Client: What chemical problem does this site pose for a nanobody? The target is a DUF5615 domain-containing protein.

Target sequence: MKFKIDENLPFILKKLIEKEGNFEVDSVYYEGLAGITDIRLLEVCFKEKRILITLDTDFITTDQSHYGIIILRSRKQGKNAIRALFTDFLNNFTLEESKKKITIIEPTQIRIRND

Starting nanobody: QVQLVESGGALVQPGGSLRLSCAASGFTFNSYTSSWYRQAPGKEREWVAAISSIRGFISYEDSVKGRFTISRDDARNTVYLQMNSLKPEDTAVYYCARKVIDGDKRTHYWGQGTQVTVSS

Predicted structure:
């Protein structure tokens, strides 16, 4: 499975995903896509068969085709809070569960919107 | 020494039922996520179902939802996959996997697999 991390997410998330198995992870920033629109970003992810990982809650209601979207809704903006939130998700879920789904990770719950 | 052993694979007719078991031994912690995977001949291994011990989350791959049920028995340290309304496309080697959580570490264990064949 393949992932793309949005430009505003800490690099540690790439390391965490890679430790879960044979997963390929790239980054909007390091792929030269900084400043890309949400519509274009999701088009790129869908074409590449990549699950998007983002902080942008606008994706919750998307009708656009996708290969999966993981949305981190942290109350705190720090890198440690985002890492802790994603670690809690990994402790309770496999990454395969997010394929072709919208997965919303919050401090108190994990919600899944199926398409 | 952690060990996962699957059992219960068999030949069944379409529409039949089968229960797979994944017995775990050697665990010193109760925090884990258990998953079932399957691999059909010539195909990549695919995730089927998962259950979490920490929050009790249960999830299924779409093609098995409503037909398969994952459960656990903590007293026997065993995770089950109840498979109903079996179809020929369910034919595969079924693998049990467990992700054990110990502080910051997540360790992945796999069983050897059990063959399920659905055929007339």
């Amino acid at each position: 499975m393949k992932f793309k991390i949005d430009e505003n997410l800490p690099f540690i998330l790439k390391k965490l995903i890679e430790k879960e198995g044979n997963f390929e992870v790239d980054s909007v920033y390091y792929e030269g896509l900084a400043g890309i629109t949400d519509i274009r970003l999701l088009e790129v992810c869908f074409k590449e068969k990549r699950i998007l990982i983002t902080l942008d809650t606008d994706f919750i209601t998307t009708d656009q085709s996708h290969y999966g979207i993981i949305i981190l809704r942290s109350r705190k903006q720090g890198k440690n809070a985002i890492r802790a939130l994603f670690t809690d998700f990994l402790n309770n879920f496999t990454l395969e569960e997010s394929k072709k789904k919208i997965t919303i990770i919050e401090p108190t719950q994990i919600r899944i919107r199926n398409d | 020494q952690v060990q996962l052993v699957e059992s219960g694979g068999a030949l069944v007719q379409p529409g039949g039922s089968l229960r797979l078991s994944c017995a775990a031994s050697g665990f010193t912690f109760n925090s884990y996520t258990s998953s079932w995977y399957r691999q059909a001949p010539g195909k990549e291994r695919e995730w089927v179902a998962a259950i979490s011990s920490i929050r009790g989350f249960i999830s299924y791959e779409d093609s098995v939802k409503g037909r398969f049920t994952i459960s656990r028995d903590d007293a026997r340290n065993t995770v089950y996959l109840q498979m109903n309304s079996l179809k020929p496309e369910d034919t595969a080697v079924y693998y049990c996997a467990r992700k054990v959580i110990d502080g910051d570490k997540r360790t992945h264990y796999w069983g050897q697999g059990t063959q399920v064949t659905v055929s007339s």

Consultant: The site is largely helical and mixes acidic side chains, asparagines and a few hydrophobic groups. A binder has to cover the nonpolar parts while giving the polar ones partners to replace water. At the start, binder K99 and R106 in CDR3 pair with target E20, CDR2 gathers around target D88, N92 and F93, and framework Y37 and W47 lie against target E96 and E97.

Numbering is sequential along each chain, with no antibody scheme. None of these binders has been made or tested; structures and outcomes alike are computed.

Client: Call the best design so far the template, and compare each variant with it. Does the binder mutation I54L reduce binding?

Consultant: No, predicted binding holds. In CDR2, isoleucine only grazes target N91 and N92, and leucine grazes N92. Exchanging similar side chains at the rim seems to matter little. The start remains the template.

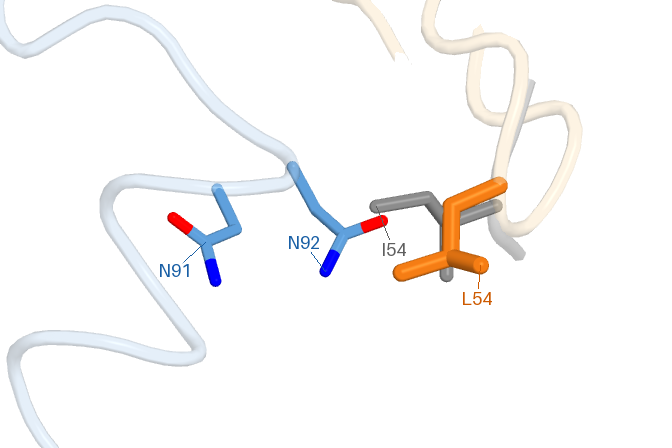
I54L beside target N91 and N92, with the old side chain gray, the new one orange and target residues blue. Dashes in these pictures mark polar contacts in a single prediction; the description keeps to bonds found in a majority of the models.

Client: Is binding preserved in S52P/R55N/I101L?

Consultant: No, it's predicted to fall sharply. In the template, binder S52 hydrogen-bonds to target N92, R55 forms a salt bridge with target D88, and I101 in CDR3 rests on target N91. Proline removes a hydroxyl and constrains the backbone, while asparagine removes a charge. Either could hurt, but the variant cannot be placed reliably on the target, and no mutation is isolated.

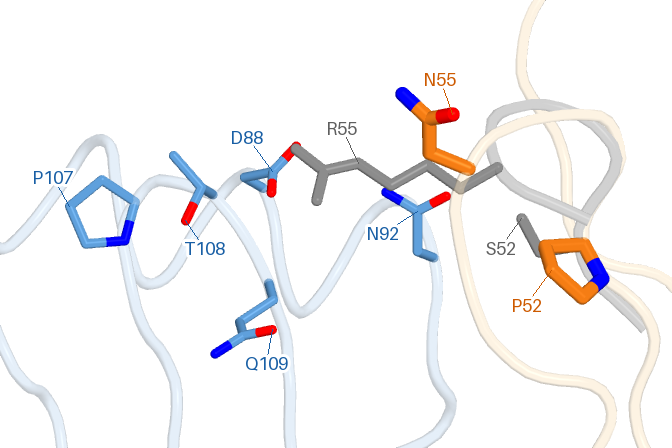
R55N and S52P laid onto the template's pose, near target D88, N92 and T108.

Client: After I54D/F57I/H108Q, how well does it bind?

Consultant: Probably less well than before, by the prediction. In CDR2, F57 lies against target N92 and F93, whereas isoleucine reaches only F93. In CDR3, glutamine gives up the contact H108 makes with target E20. Binder D54 stays peripheral, and S52 loses its hydrogen bond to target N92. The cost may be shared among these changes.

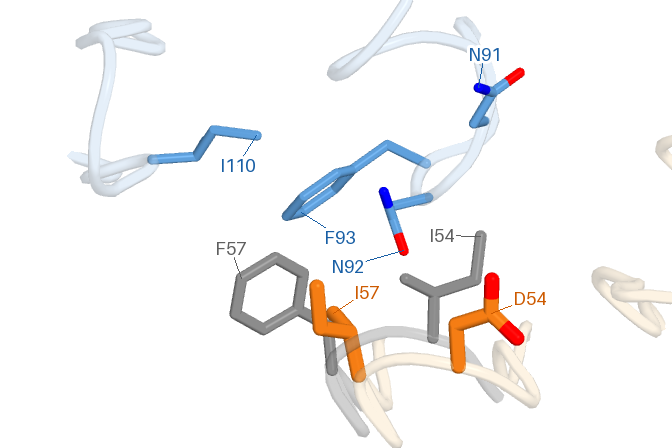
F57I and I54D with target N91, N92, F93 and I110.

Client: Is I54F/R55T/K99V likely to gain or lose affinity?

Consultant: It's expected to lose a great deal, and has no dependable bound structure. Binder K99 normally pairs with target E20 and hydrogen-bonds to the backbone of target L90 and F93. Valine can do neither, and threonine cannot replace the salt bridge to target D88. Those losses are plausible causes, though the added phenylalanine may contribute.

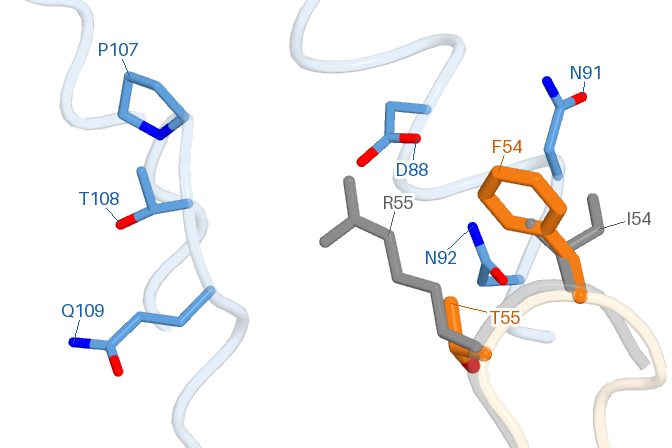
R55T and I54F laid onto the template's pose, near target D88, N91 and N92.

Client: Hypothetically, would S35Q/S52M/R55K make binding worse or better?

Consultant: Much worse, as modelled. Binder S35 in CDR1 just brushes target T94, and S52 sits against target N92. Longer side chains may crowd both places, while lysine keeps arginine's charge but changes its hydrogen-bonding geometry. Without a trustworthy placement for the variant, that remains inference.

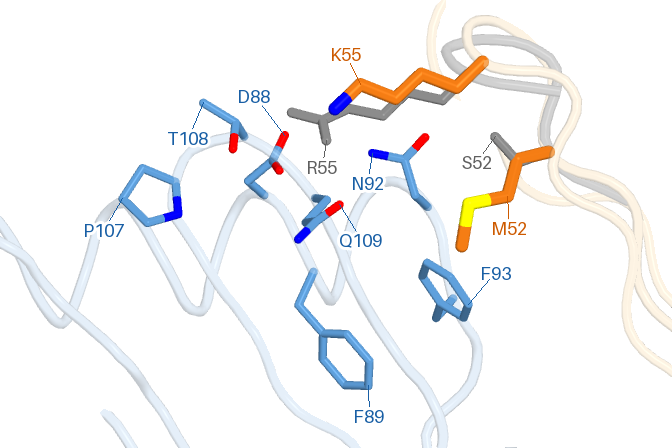
R55K and S52M laid onto the template's pose, near target D88, N92 and F93.

Client: Does S31T/F57I/I101V reduce binding?

Consultant: Yes, predicted binding drops. Binder position 31 in CDR1 has no lasting contact either way, and V101 still meets target N91. Binder I57 keeps target F93 but loses N92. Elsewhere, binder S52 lets go of N92, and T33 loses its hydrogen bond to the target N91 backbone. Extra packing by binder R106 apparently fails to compensate.

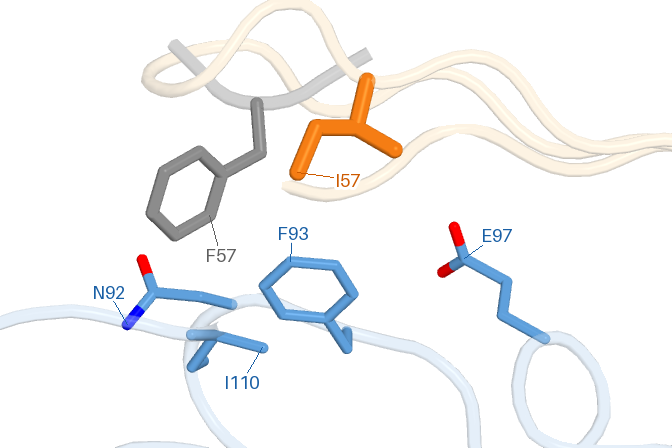
F57I with target N92, F93, E97 and I110.

Client: Is binding preserved with F57Y?

Consultant: Preserved and improved, in the prediction, so this becomes the template. Tyrosine covers target N92 and F93 just as phenylalanine does. Its hydroxyl may suit the polar surroundings, but no new hydrogen bond at that position explains the gain.

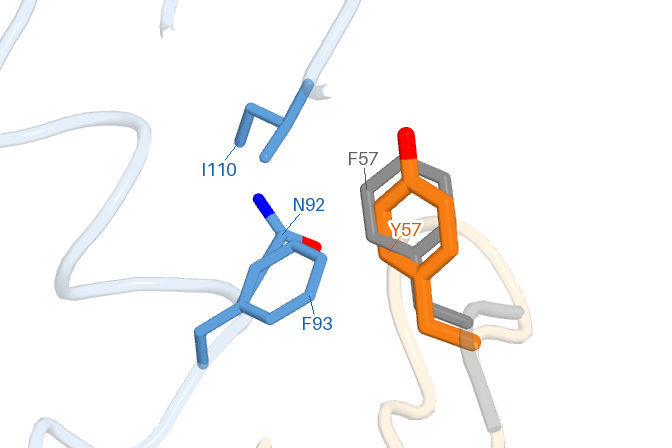
F57Y with target N92, F93 and I110.

Client: How well does it bind after S31R/I54N/Y57I?

Consultant: Probably far less well, with no credible complex predicted. The mutations put a long, charged residue at a position without steady contact, make binder I54 polar where it now rests on target N91, and remove the ring over target N92 and F93. The contacts cannot say which matters most.

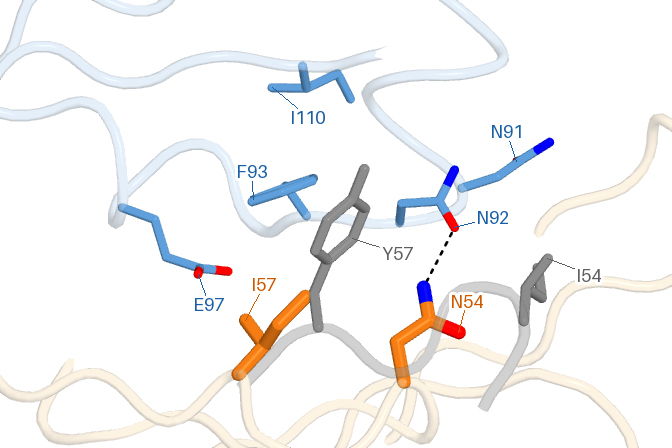
Y57I and I54N with target N91, N92, F93, E97 and I110.

Client: Would Y57I alone gain or lose affinity?

Consultant: Likely neither; computed affinity holds. Isoleucine here touches both target N92 and F93, and binder R106 gains a hydrogen bond to target N91. So isoleucine at 57 alone is an unlikely explanation for the earlier losses. The template keeps Y57.

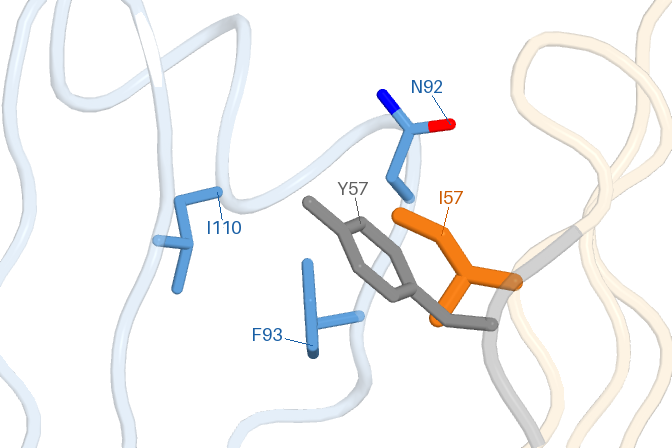
Y57I with target N92, F93 and I110.

Client: Would T33Y/I101L/H108D make it worse or better?

Consultant: Worse, by prediction. In CDR1, tyrosine trades threonine's bond to the target N91 backbone for packing along target N92 to T94 and hydrogen bonds to T94 and E97. Binder L101 still meets target N91. However, binder Y37 loses target E96, S52 loses its bond to target N92, and D108 abandons histidine's contacts with target E20, perhaps through charge repulsion. New contacts in one place can come with losses elsewhere.

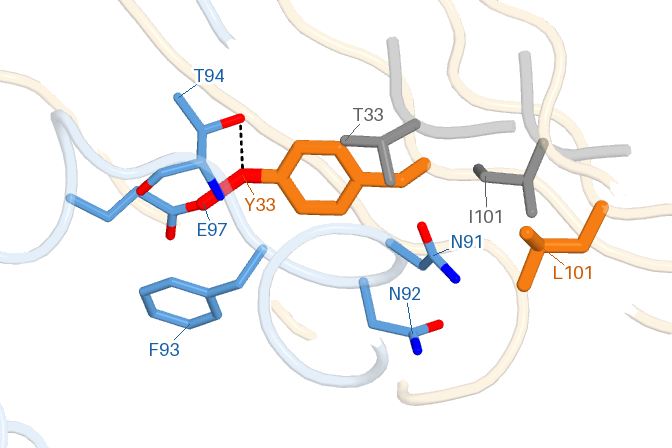
T33Y and I101L with target N91, N92, F93, T94 and E97.

Client: Does T33I/I54N/Y57I reduce binding?

Consultant: No, it increases predicted binding, and all three mutations enter the template. Binder I33 packs against target N92 and F93 in place of threonine's hydrogen bond. Binder N54 skims target N92, I57 keeps target F93, and R106 bonds to target N91. The gain comes despite binder S52 losing target N92 and R55 losing target D88. Nonpolar packing at 33 is a plausible reason, though this variant doesn't isolate it.

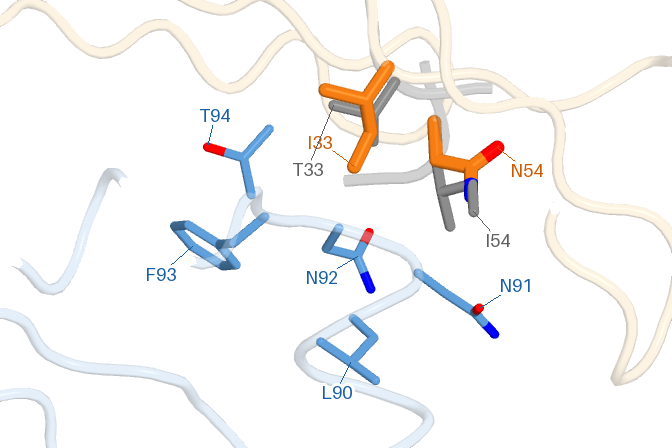
T33I and I54N with target L90 through T94.

Client: Is binding preserved in R106A?

Consultant: No, it's predicted to be greatly reduced. This CDR3 arginine pairs with target E20, lies along target L90 and hydrogen-bonds to target N91. Alanine keeps none of that, and binder K99 also loses its bond to the target F93 backbone. Both charge and reach appear valuable here.

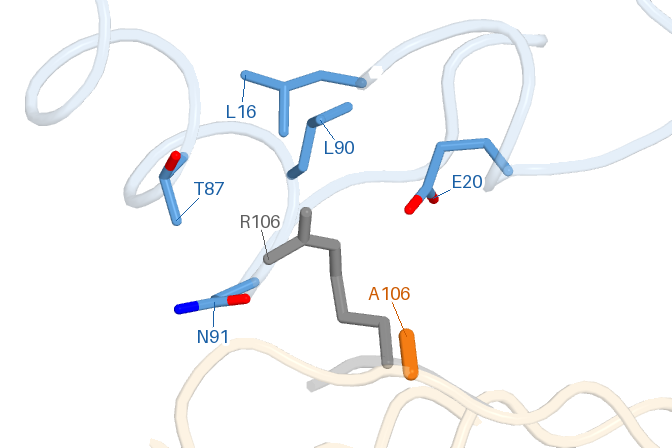
R106A with target L16, E20, T87, L90 and N91.

Client: After I33S, how well does it bind?

Consultant: Probably much less well; the prediction finds no convincing bound arrangement. Serine is small and polar, so it presumably cannot supply isoleucine's packing against target N92 and F93. Even the original threonine offers a branch and a methyl group that serine lacks.

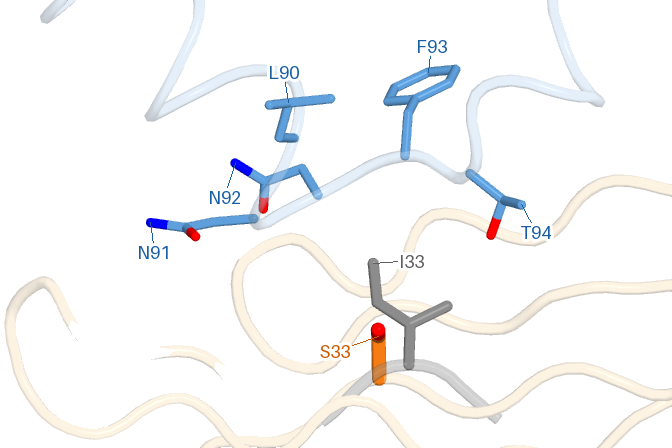
I33S with target L90 through T94.

Client: Is R55F likely to gain or lose affinity?

Consultant: Likely neither, as modelled. In this template, binder R55 has already lost its salt bridge to target D88 and only brushes target N92, as does phenylalanine. There seems little left to lose in this setting. The template retains R55.

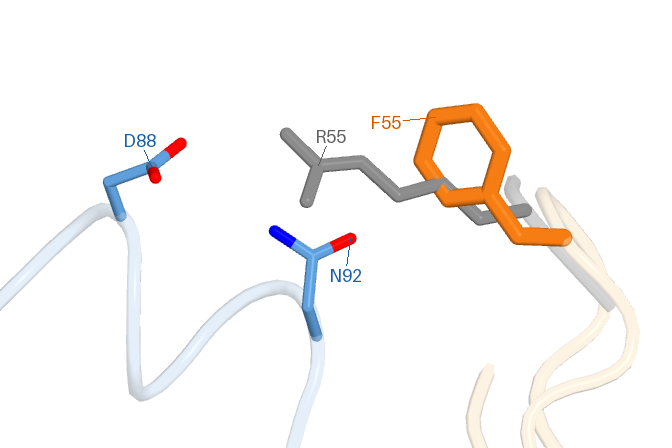
R55F with target D88 and N92.

Client: Hypothetically, is binding worse or better with S35H?

Consultant: Far worse, in the prediction. Histidine presses against target T94, which serine scarcely reaches, and nearby binder residues add packing. But binder R106 loses target E20 and L90, and K99 loses its bond to the target F93 backbone. Bulk at 35 may shift the binder enough to loosen CDR3, which would also fit the variant containing S35Q.

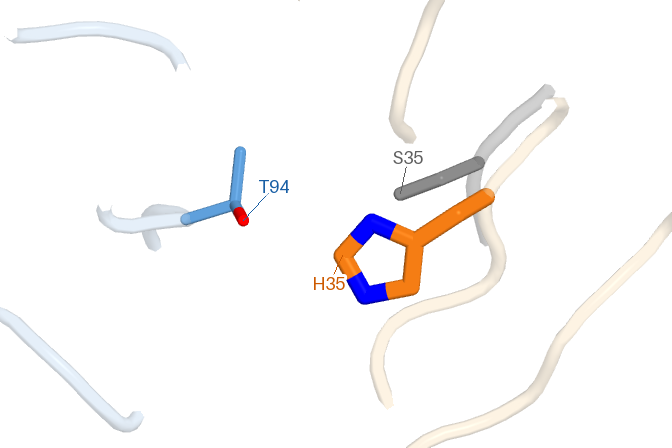
S35H with target T94.

Client: Does I33V/I57Y/S59R reduce binding?

Consultant: No, predicted binding rises greatly, making this the template. In CDR2, S59 hydrogen-bonds to target E97; arginine forms a salt bridge there, lies against target F93 and bonds to the target N92 backbone. Binder Y57 extends from target F93 to N92 and I110, bonding to the I110 backbone. The smaller V33 keeps only target N92. Binder S52 regains N92, and R55 regains target D88. The three mutations share the credit.

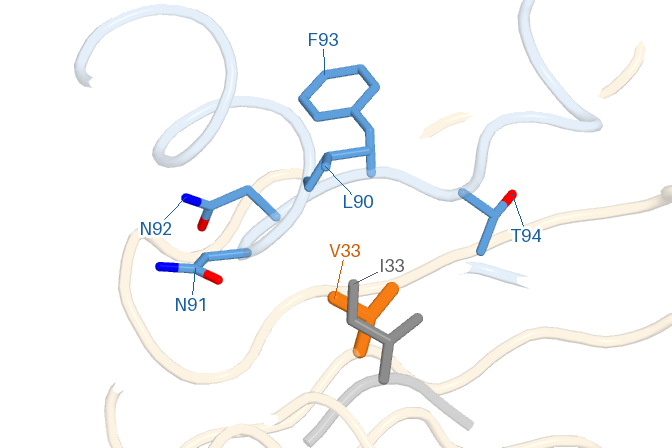
I33V with target L90 through T94.

Client: Is binding preserved with R59D?

Consultant: No, a large loss is predicted. Aspartate gains a salt bridge to target K101, but puts negative charge beside target E97 and gives up arginine's contacts with target N92 and F93. Binder Y57 also loses target I110, and S52 its bond to N92. This suggests that position 59 suits a long, positive side chain, though reversing the charge doesn't show how much arginine gains over serine.

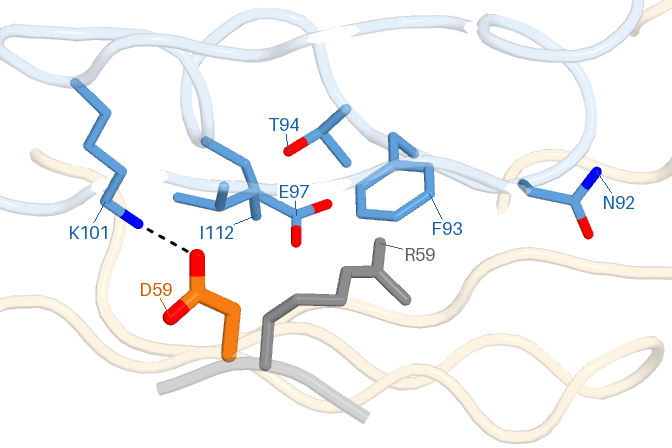
R59D with target N92, F93, E97 and K101.

Client: Which design ranks highest overall?

Consultant: The template carrying T33V/I54N/F57Y/S59R relative to the start. It is predicted to bind far better than the starting nanobody, and its interface is modelled with confidence.

Final sequence: QVQLVESGGALVQPGGSLRLSCAASGFTFNSYVSSWYRQAPGKEREWVAAISSNRGYIRYEDSVKGRFTISRDDARNTVYLQMNSLKPEDTAVYYCARKVIDGDKRTHYWGQGTQVTVSS

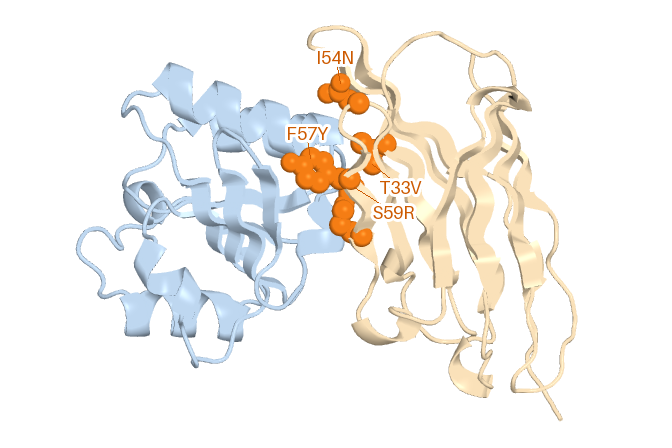
The whole final complex, with the target pale blue, the binder pale orange and side chains that differ from the start as orange spheres.

Client: So what does this target want from a binder?

Consultant: The predictions favor long, positive side chains that meet its acids and also bond to neighboring groups: binder K99 and R106 at target E20, and R59 at target E97. Binder R55 can pair with target D88, but appears replaceable when that pairing is absent.

Around target N92 and F93, they favor a branched nonpolar residue at binder 33, with serine retained at 52 and tyrosine at 57, although isoleucine can serve at 57. Framework Y37 and W47 cover target E96 and E97, while binder I101 and H108 rest on target N91 and E20; no single mutation establishes their worth. Binder position 54 looks more permissive.

They disfavor an acid at binder 59, serine at 33, bulk at 35 and shortening R106 to alanine. Added packing appears a poor trade when it costs CDR3 its hold around target E20.